Student: This site on small ribosomal subunit protein bS16 mixes lysines, arginines and a few glutamates with exposed nonpolar side chains. How does a binder cover the greasy parts while satisfying the charges?

The target is: MVKIRLKRMGAKKAPFYRIVVADSRSPRDGKFIEELGYYNPTTEPVTFKVDADKVNAWMKNGAQPSETVKKLLDKSGVTTK

The starting 73-residue minibinder is: MIEEAKQELRRLIRVAKKNGEPDDAVVAPMLLIGEGLSAEDAFDIFYEEVGDSDELRAIMDEEREIYYKEQNQ

A model of the two together, with the target as the first chain:
Amino acid sequence: MVKIRLKRMGAKKAPFYRIVVADSRSPRDGKFIEELGYYNPTTEPVTFKVDADKVNAWMKNGAQPSETVKKLLDKSGVTTK
Amino acid sequence: MIEEAKQELRRLIRVAKKNGEPDDAVVAPMLLIGEGLSAEDAFDIFYEEVGDSDELRAIMDEEREIYYKEQNQ
């Protein structure tokens, strides 16, 4: 099963999160299939960018976003098809 | 309302923990702050929900420190 989830990256004092497609069995620090975007909560305004076309394509192929990713997409106004 | 936002935050954290998605749990407080939940309440709820997880608590301590630093306070 393929999931769309967040992956914490960056330096100790400058973290950011990537939005990634990964196998559901993959560990937190494991490899991911594709990067779809990123989220940086430390900026003002908060930085969020995602490739909506890629998100929609993966979801059509059965990828399941985590509940947090769903909330992030909804909050950011990204329309999923 | 505020209570709905608190419950949504608890739900997001609990689901992420159950699914082994710790980074998704850590991000959830940040998302709800912008929906009317105070930063203090959001962080308090996170600490309540993660309990004895030293890893998640340490990560949230760092995120909270960064958050308040960025608030120009």

Tutor: Comparing variants helps answer that. Every structure and binding outcome here is a prediction from a modelled interface, not a measurement.

Student: Take D to M at position 24 with A to Q at position 28, in binder helix 2. D24 hydrogen-bonds to the target's S66, T68 and L6 backbone, while A28 grazes T68. Does this variant bind more poorly, as my colleague thinks?

Tutor: Yes, predicted binding is far weaker, with no reliable bound arrangement. Losing aspartate's hydrogen bonds or crowding position 28 could each be responsible. The starting design remains the current lead.

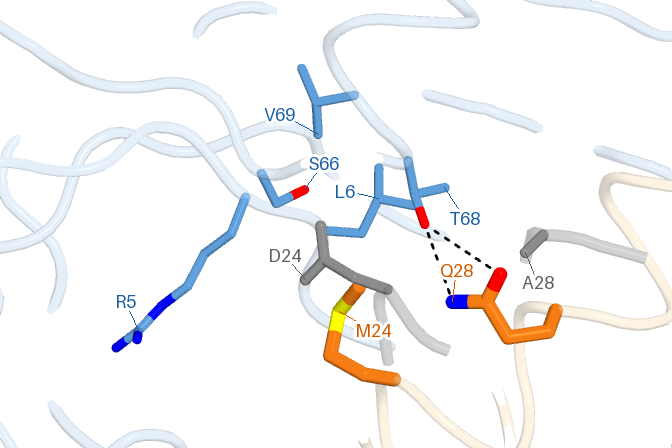
Binder replacements D to M at position 24 and A to Q at position 28 near target L6, S66 and T68, with old side chains gray, new ones orange and target residues blue. Dashes in these pictures mark polar contacts in a single prediction; the discussion ignores those that don't recur across predictions.

Student: Does A to S at position 28, beside target T68, weaken or strengthen binding?

Tutor: Neither; predicted binding is steady. Serine hydrogen-bonds to T68, but binder V27 loses its contact there and other packing shifts, perhaps cancelling the gain. Alanine stays.

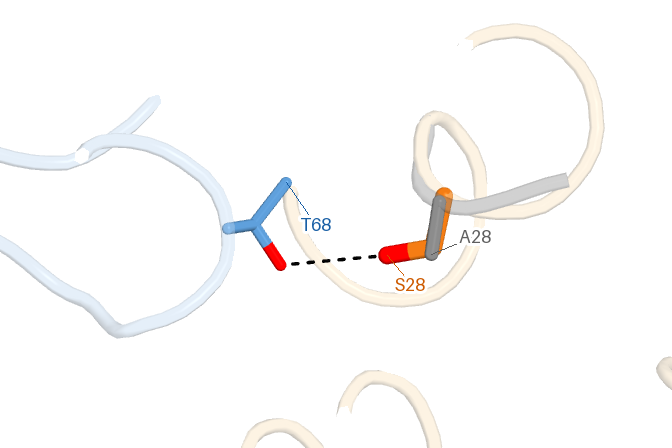
A to S at binder position 28, beside target T68.

Student: Classify V to I at position 15 with E to P at position 70. V15, in helix 1, rests on target E67, and E70, in helix 4, on target T42.

Tutor: Predicted binding is unchanged, so neither is kept. Isoleucine still meets E67, while proline has no lasting target contact. A helix breaker may be tolerable so near the chain's end.

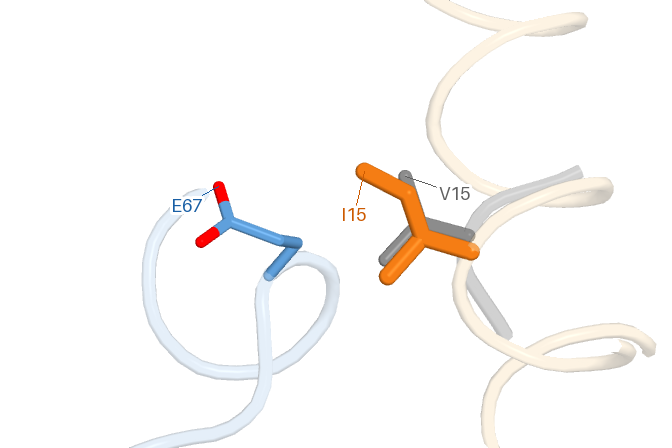
V to I at binder position 15, beside target E67.

Student: Binder I66, in helix 4, lies against target K13, P15 and T42. Does I to R at position 66 bind more tightly than the current lead?

Tutor: No, modelled binding is essentially the same. Arginine loses K13 but keeps P15 and T42, its hydrocarbon stem probably standing in for isoleucine.

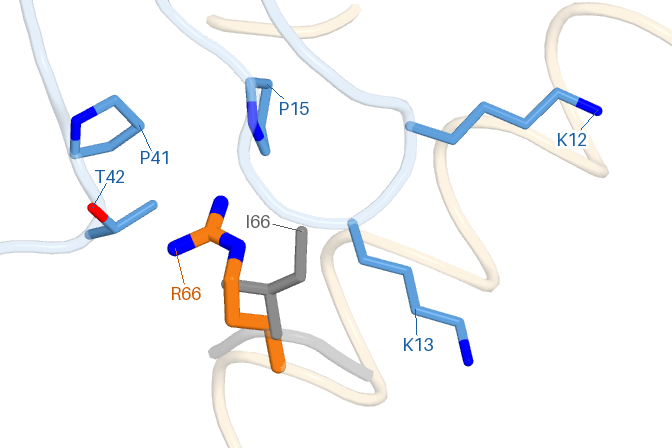
I to R at binder position 66, near target K13, P15 and T42.

Student: Rate A to E at position 28, where alanine only brushes target T68, as positive, negative or null for affinity.

Tutor: Strongly negative, by prediction, and no trustworthy pose emerges. Since serine is tolerated, I infer that this spot has little room for a longer, charged side chain.

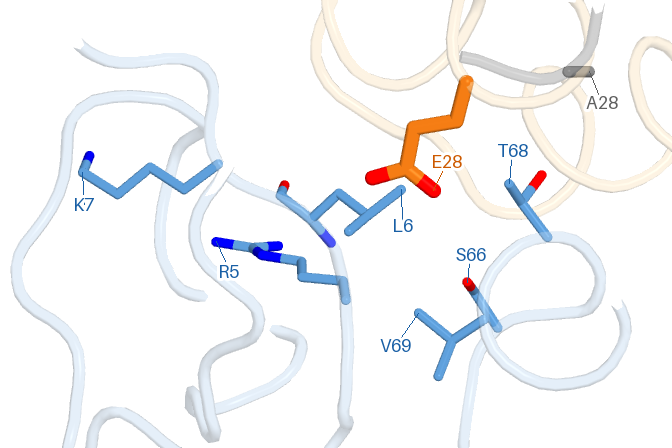
A to E at binder position 28, laid onto the earlier design's pose near target L6, S66 and T68.

Student: Does I to L at position 66, on the target's K13, P15 and T42 patch, bind more tightly or more loosely?

Tutor: Neither; it is expected to bind about as well. Like arginine, leucine retains P15 and T42, suggesting that exact shape matters little here. Isoleucine stays.

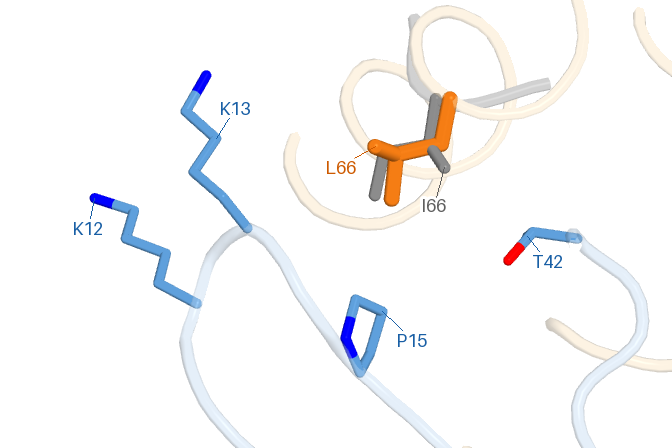
I to L at binder position 66, near target K13, P15 and T42.

Student: Binder E63, in helix 4, forms a salt bridge with target R8 and a hydrogen bond to Y17. My colleague thinks E to L at position 63 binds more poorly. Is that so?

Tutor: No, computed binding is comparable. Leucine settles against target P15, and binder V26 gains contact with Y17. Nonpolar packing may offset the lost polar bonds, but the current lead stands.

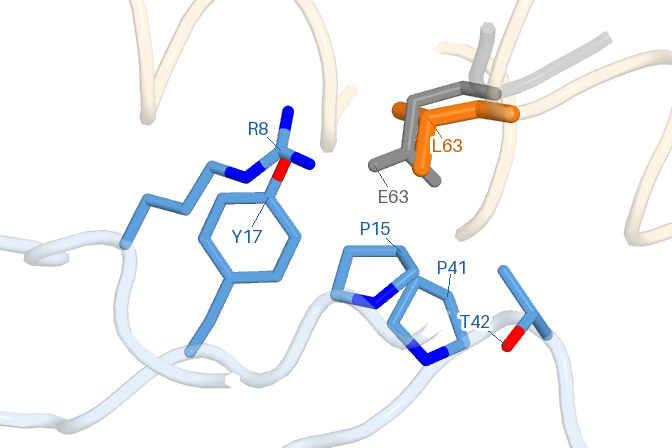
E to L at binder position 63, near target R8, P15 and Y17.

Student: Binder V27 nestles among target L6, Y17, Y39 and T68, with A28 just reaching T68. Does V to H at position 27 with A to H at position 28 weaken or strengthen binding?

Tutor: It greatly weakens predicted binding, leaving no dependable complex. Bulky polar rings probably suit this close, largely nonpolar patch badly, though neither replacement can be blamed alone.

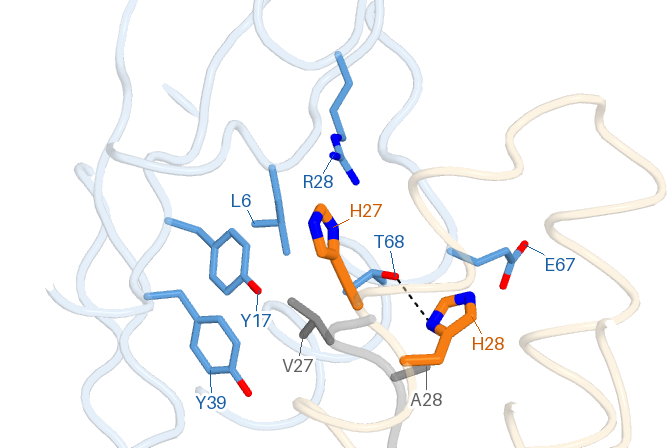
V to H at binder position 27 and A to H at position 28, near target L6, Y17, Y39 and T68.

Student: Classify L to F at position 31 with E to D at position 62. L31, in helix 2, touches target Y39, K71 and L72, and its backbone hydrogen-bonds to K75. E62, in helix 4, pairs with target R8 and touches K12.

Tutor: Unchanged, in the prediction. Phenylalanine lies against K71, L72 and K75 but leaves Y39, and aspartate's salt bridge goes to K12. These look like even trades, and neither is kept.

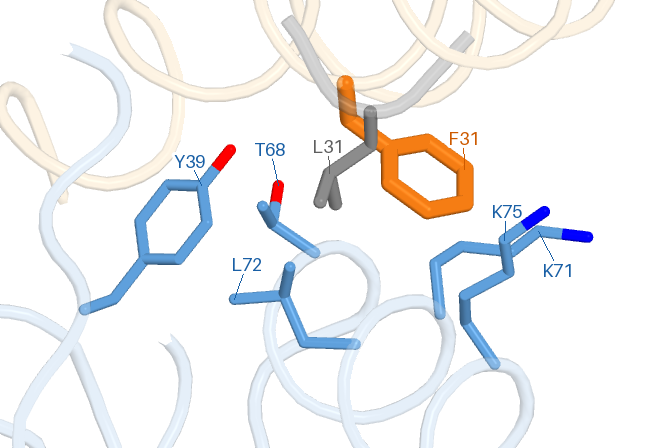
L to F at binder position 31, among target Y39, K71, L72 and K75.

Student: Binder V26, in helix 2, skims target Y17. Does V to L at position 26 tighten binding when paired with E to L at position 63, replacing the glutamate that bonds to R8 and Y17?

Tutor: No, predicted binding hardly moves. L26 still only skims Y17, and L63 again meets target P15. The longer side chain at 26 seems to add little in this setting.

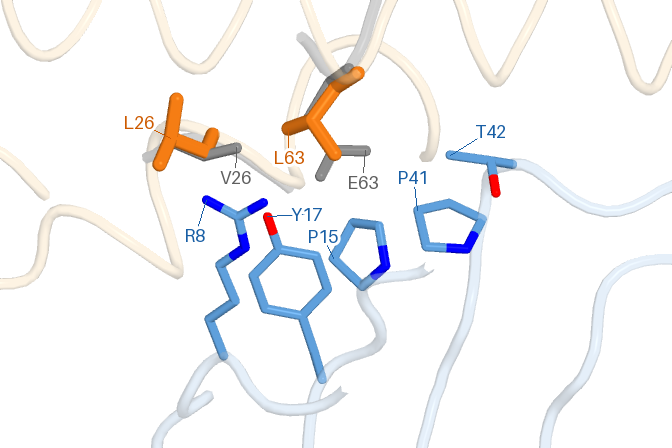
V to L at binder position 26 and E to L at position 63, near target R8, P15 and Y17.

Student: Rate P to A at position 22 with I to P at position 59. P22, in helix 2, leans on target R28, and I59, in helix 4, on target R8.

Tutor: Most likely null for predicted affinity. Alanine has no persistent target contact and proline scarcely reaches R8, so both original contacts appear dispensable. The starting design is still the current lead.

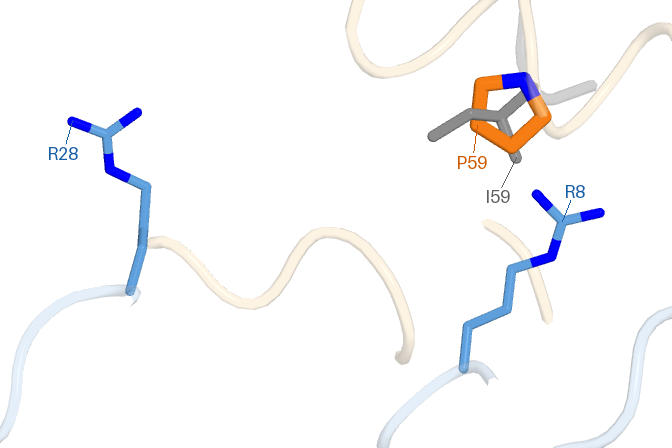
I to P at binder position 59, near target R8 and R28.

Student: Consider V to L at position 26 with M to F at position 30. In helix 2, V26 grazes target Y17 and M30 rests on target P41. Is binding tighter or looser?

Tutor: Tighter, as modelled, and this variant becomes the current lead. Leucine now packs against Y17, and phenylalanine spans P41 and T42, although binder E62 loses its salt bridge to target R8. Fuller nonpolar coverage probably helps. Leucine brings no gain in its other pairing, but phenylalanine never appears alone, so the credit goes to the pair.

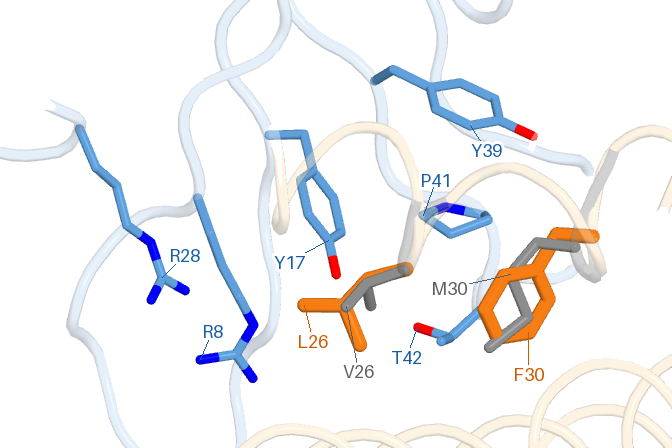
V to L at binder position 26 and M to F at position 30, near target Y17, P41 and T42.

Student: In the current lead, Q71 of helix 4 hydrogen-bonds to target E44, and I66 covers target K13, P15 and T42. Does I to A at position 66 with Q to R at position 71 bind more poorly, as my colleague suspects?

Tutor: No, predicted binding is comparable, so the pair is not adopted. Arginine forms a salt bridge with E44 and hydrogen-bonds to the target backbone at T42 and T43, while alanine keeps only T42. A gain and a loss may be cancelling.

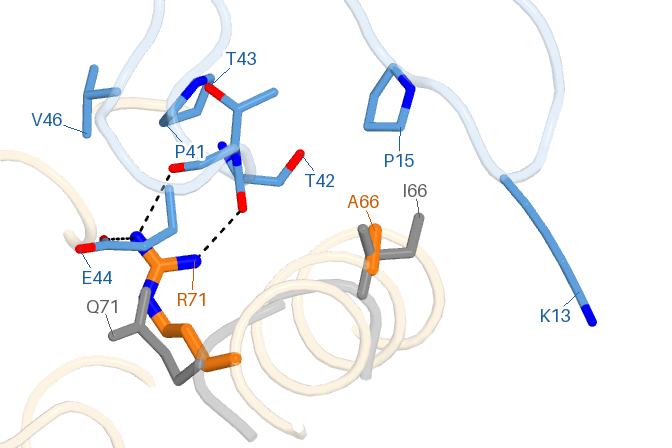
I to A at binder position 66 and Q to R at position 71, near target P15, T42, T43 and E44.

Student: Binder R11, in helix 1, makes a salt bridge with target E67. Does R to M at position 11 weaken or strengthen binding?

Tutor: Neither; computed binding holds steady. Methionine lies against E67, and binder E8 picks up a salt bridge with target K71, possibly compensating. Arginine stays.

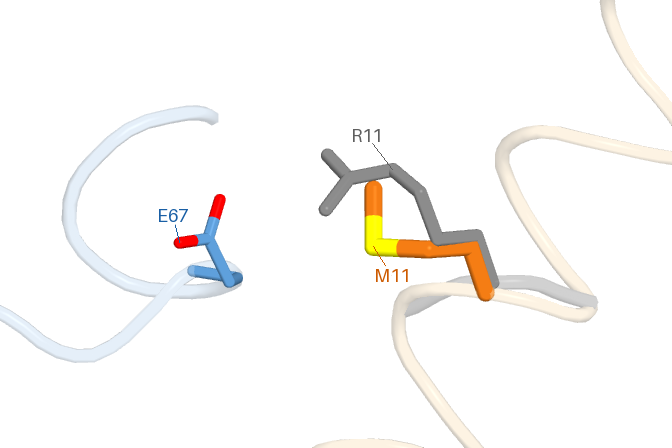
R to M at binder position 11, beside target E67.

Student: Classify Q to R at position 71 alone, replacing the glutamine that hydrogen-bonds to target E44.

Tutor: Predicted binding is increased, and the replacement joins the current lead. Arginine again pairs with E44 and bonds to the T42 and T43 backbone, though binder F30 loses T42. Its positive tip has several hydrogen-bond donors, which likely suits this loop's acid and carbonyls. This also suggests that alanine at 66 masks the benefit in the paired variant.

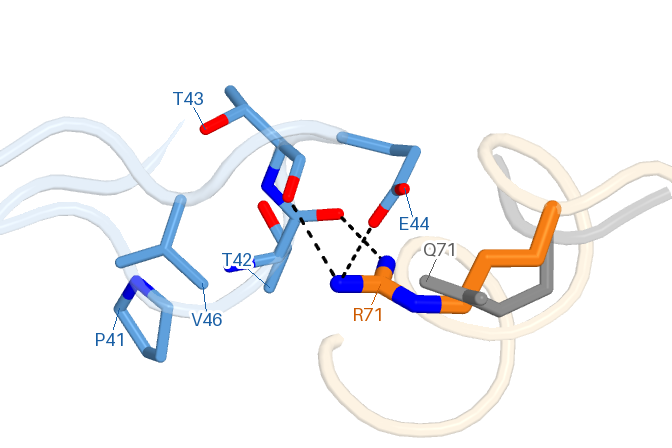
Q to R at binder position 71, near target T42, T43 and E44.

Student: Binder M1 sits in the terminal loop, with no stable target contact. Does M to S at position 1 bind more tightly than the current lead?

Tutor: Yes, it is predicted to, and it is kept. Serine has no stable target contact either. Binder D23 gains packing against target R28, but the contacts don't explain how this replacement helps.

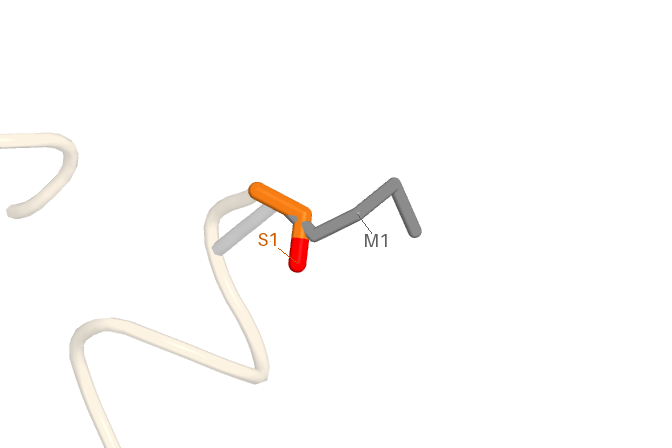
M to S at binder position 1, with no target residue near enough to draw.

Student: Which variant ranks best overall?

Tutor: The one with M to S at position 1, V to L at position 26, M to F at position 30 and Q to R at position 71. Its interface is confidently modelled, and its predicted binding is far better than the starting design's.

Its sequence is: SIEEAKQELRRLIRVAKKNGEPDDALVAPFLLIGEGLSAEDAFDIFYEEVGDSDELRAIMDEEREIYYKERNQ

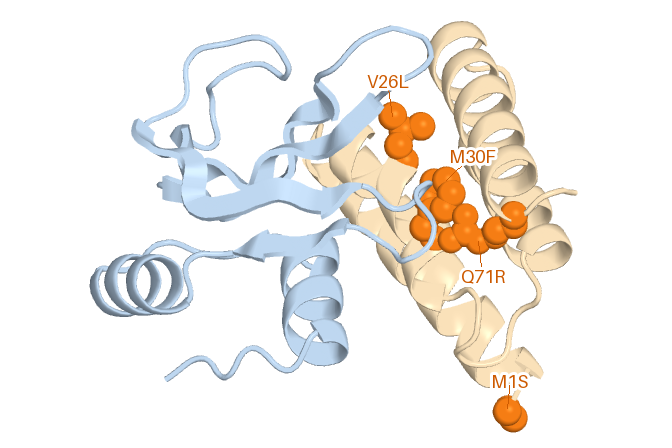
The final complex, with the target pale blue, the binder pale orange and side chains that differ from the start as orange spheres.

Student: So what does this target want from a binder?

Tutor: The predictions favor a closely fitted helix 2. Binder D23 pairs with target R28 and bonds to the R8 backbone, while D24 bonds to target L6, S66 and T68. Nonpolar V27 and L31 cover the target's patch around L6, Y39 and L72, and the larger L26 and F30 together build on its Y17 and P41.

In helix 4, they favor arginine at 71 for the target's T42 to E44 loop, and probably something larger than alanine at 66. Binder glutamates at 21, 35, 55 and 63 meet the target's positive charges, although the salt bridge at 63, like that from R11, can be traded for packing.

Above all, they favor keeping position 28 small, as alanine or serine. Avoid glutamate there, and avoid combining bulk at 28 with the loss of aspartate at 24 or valine at 27.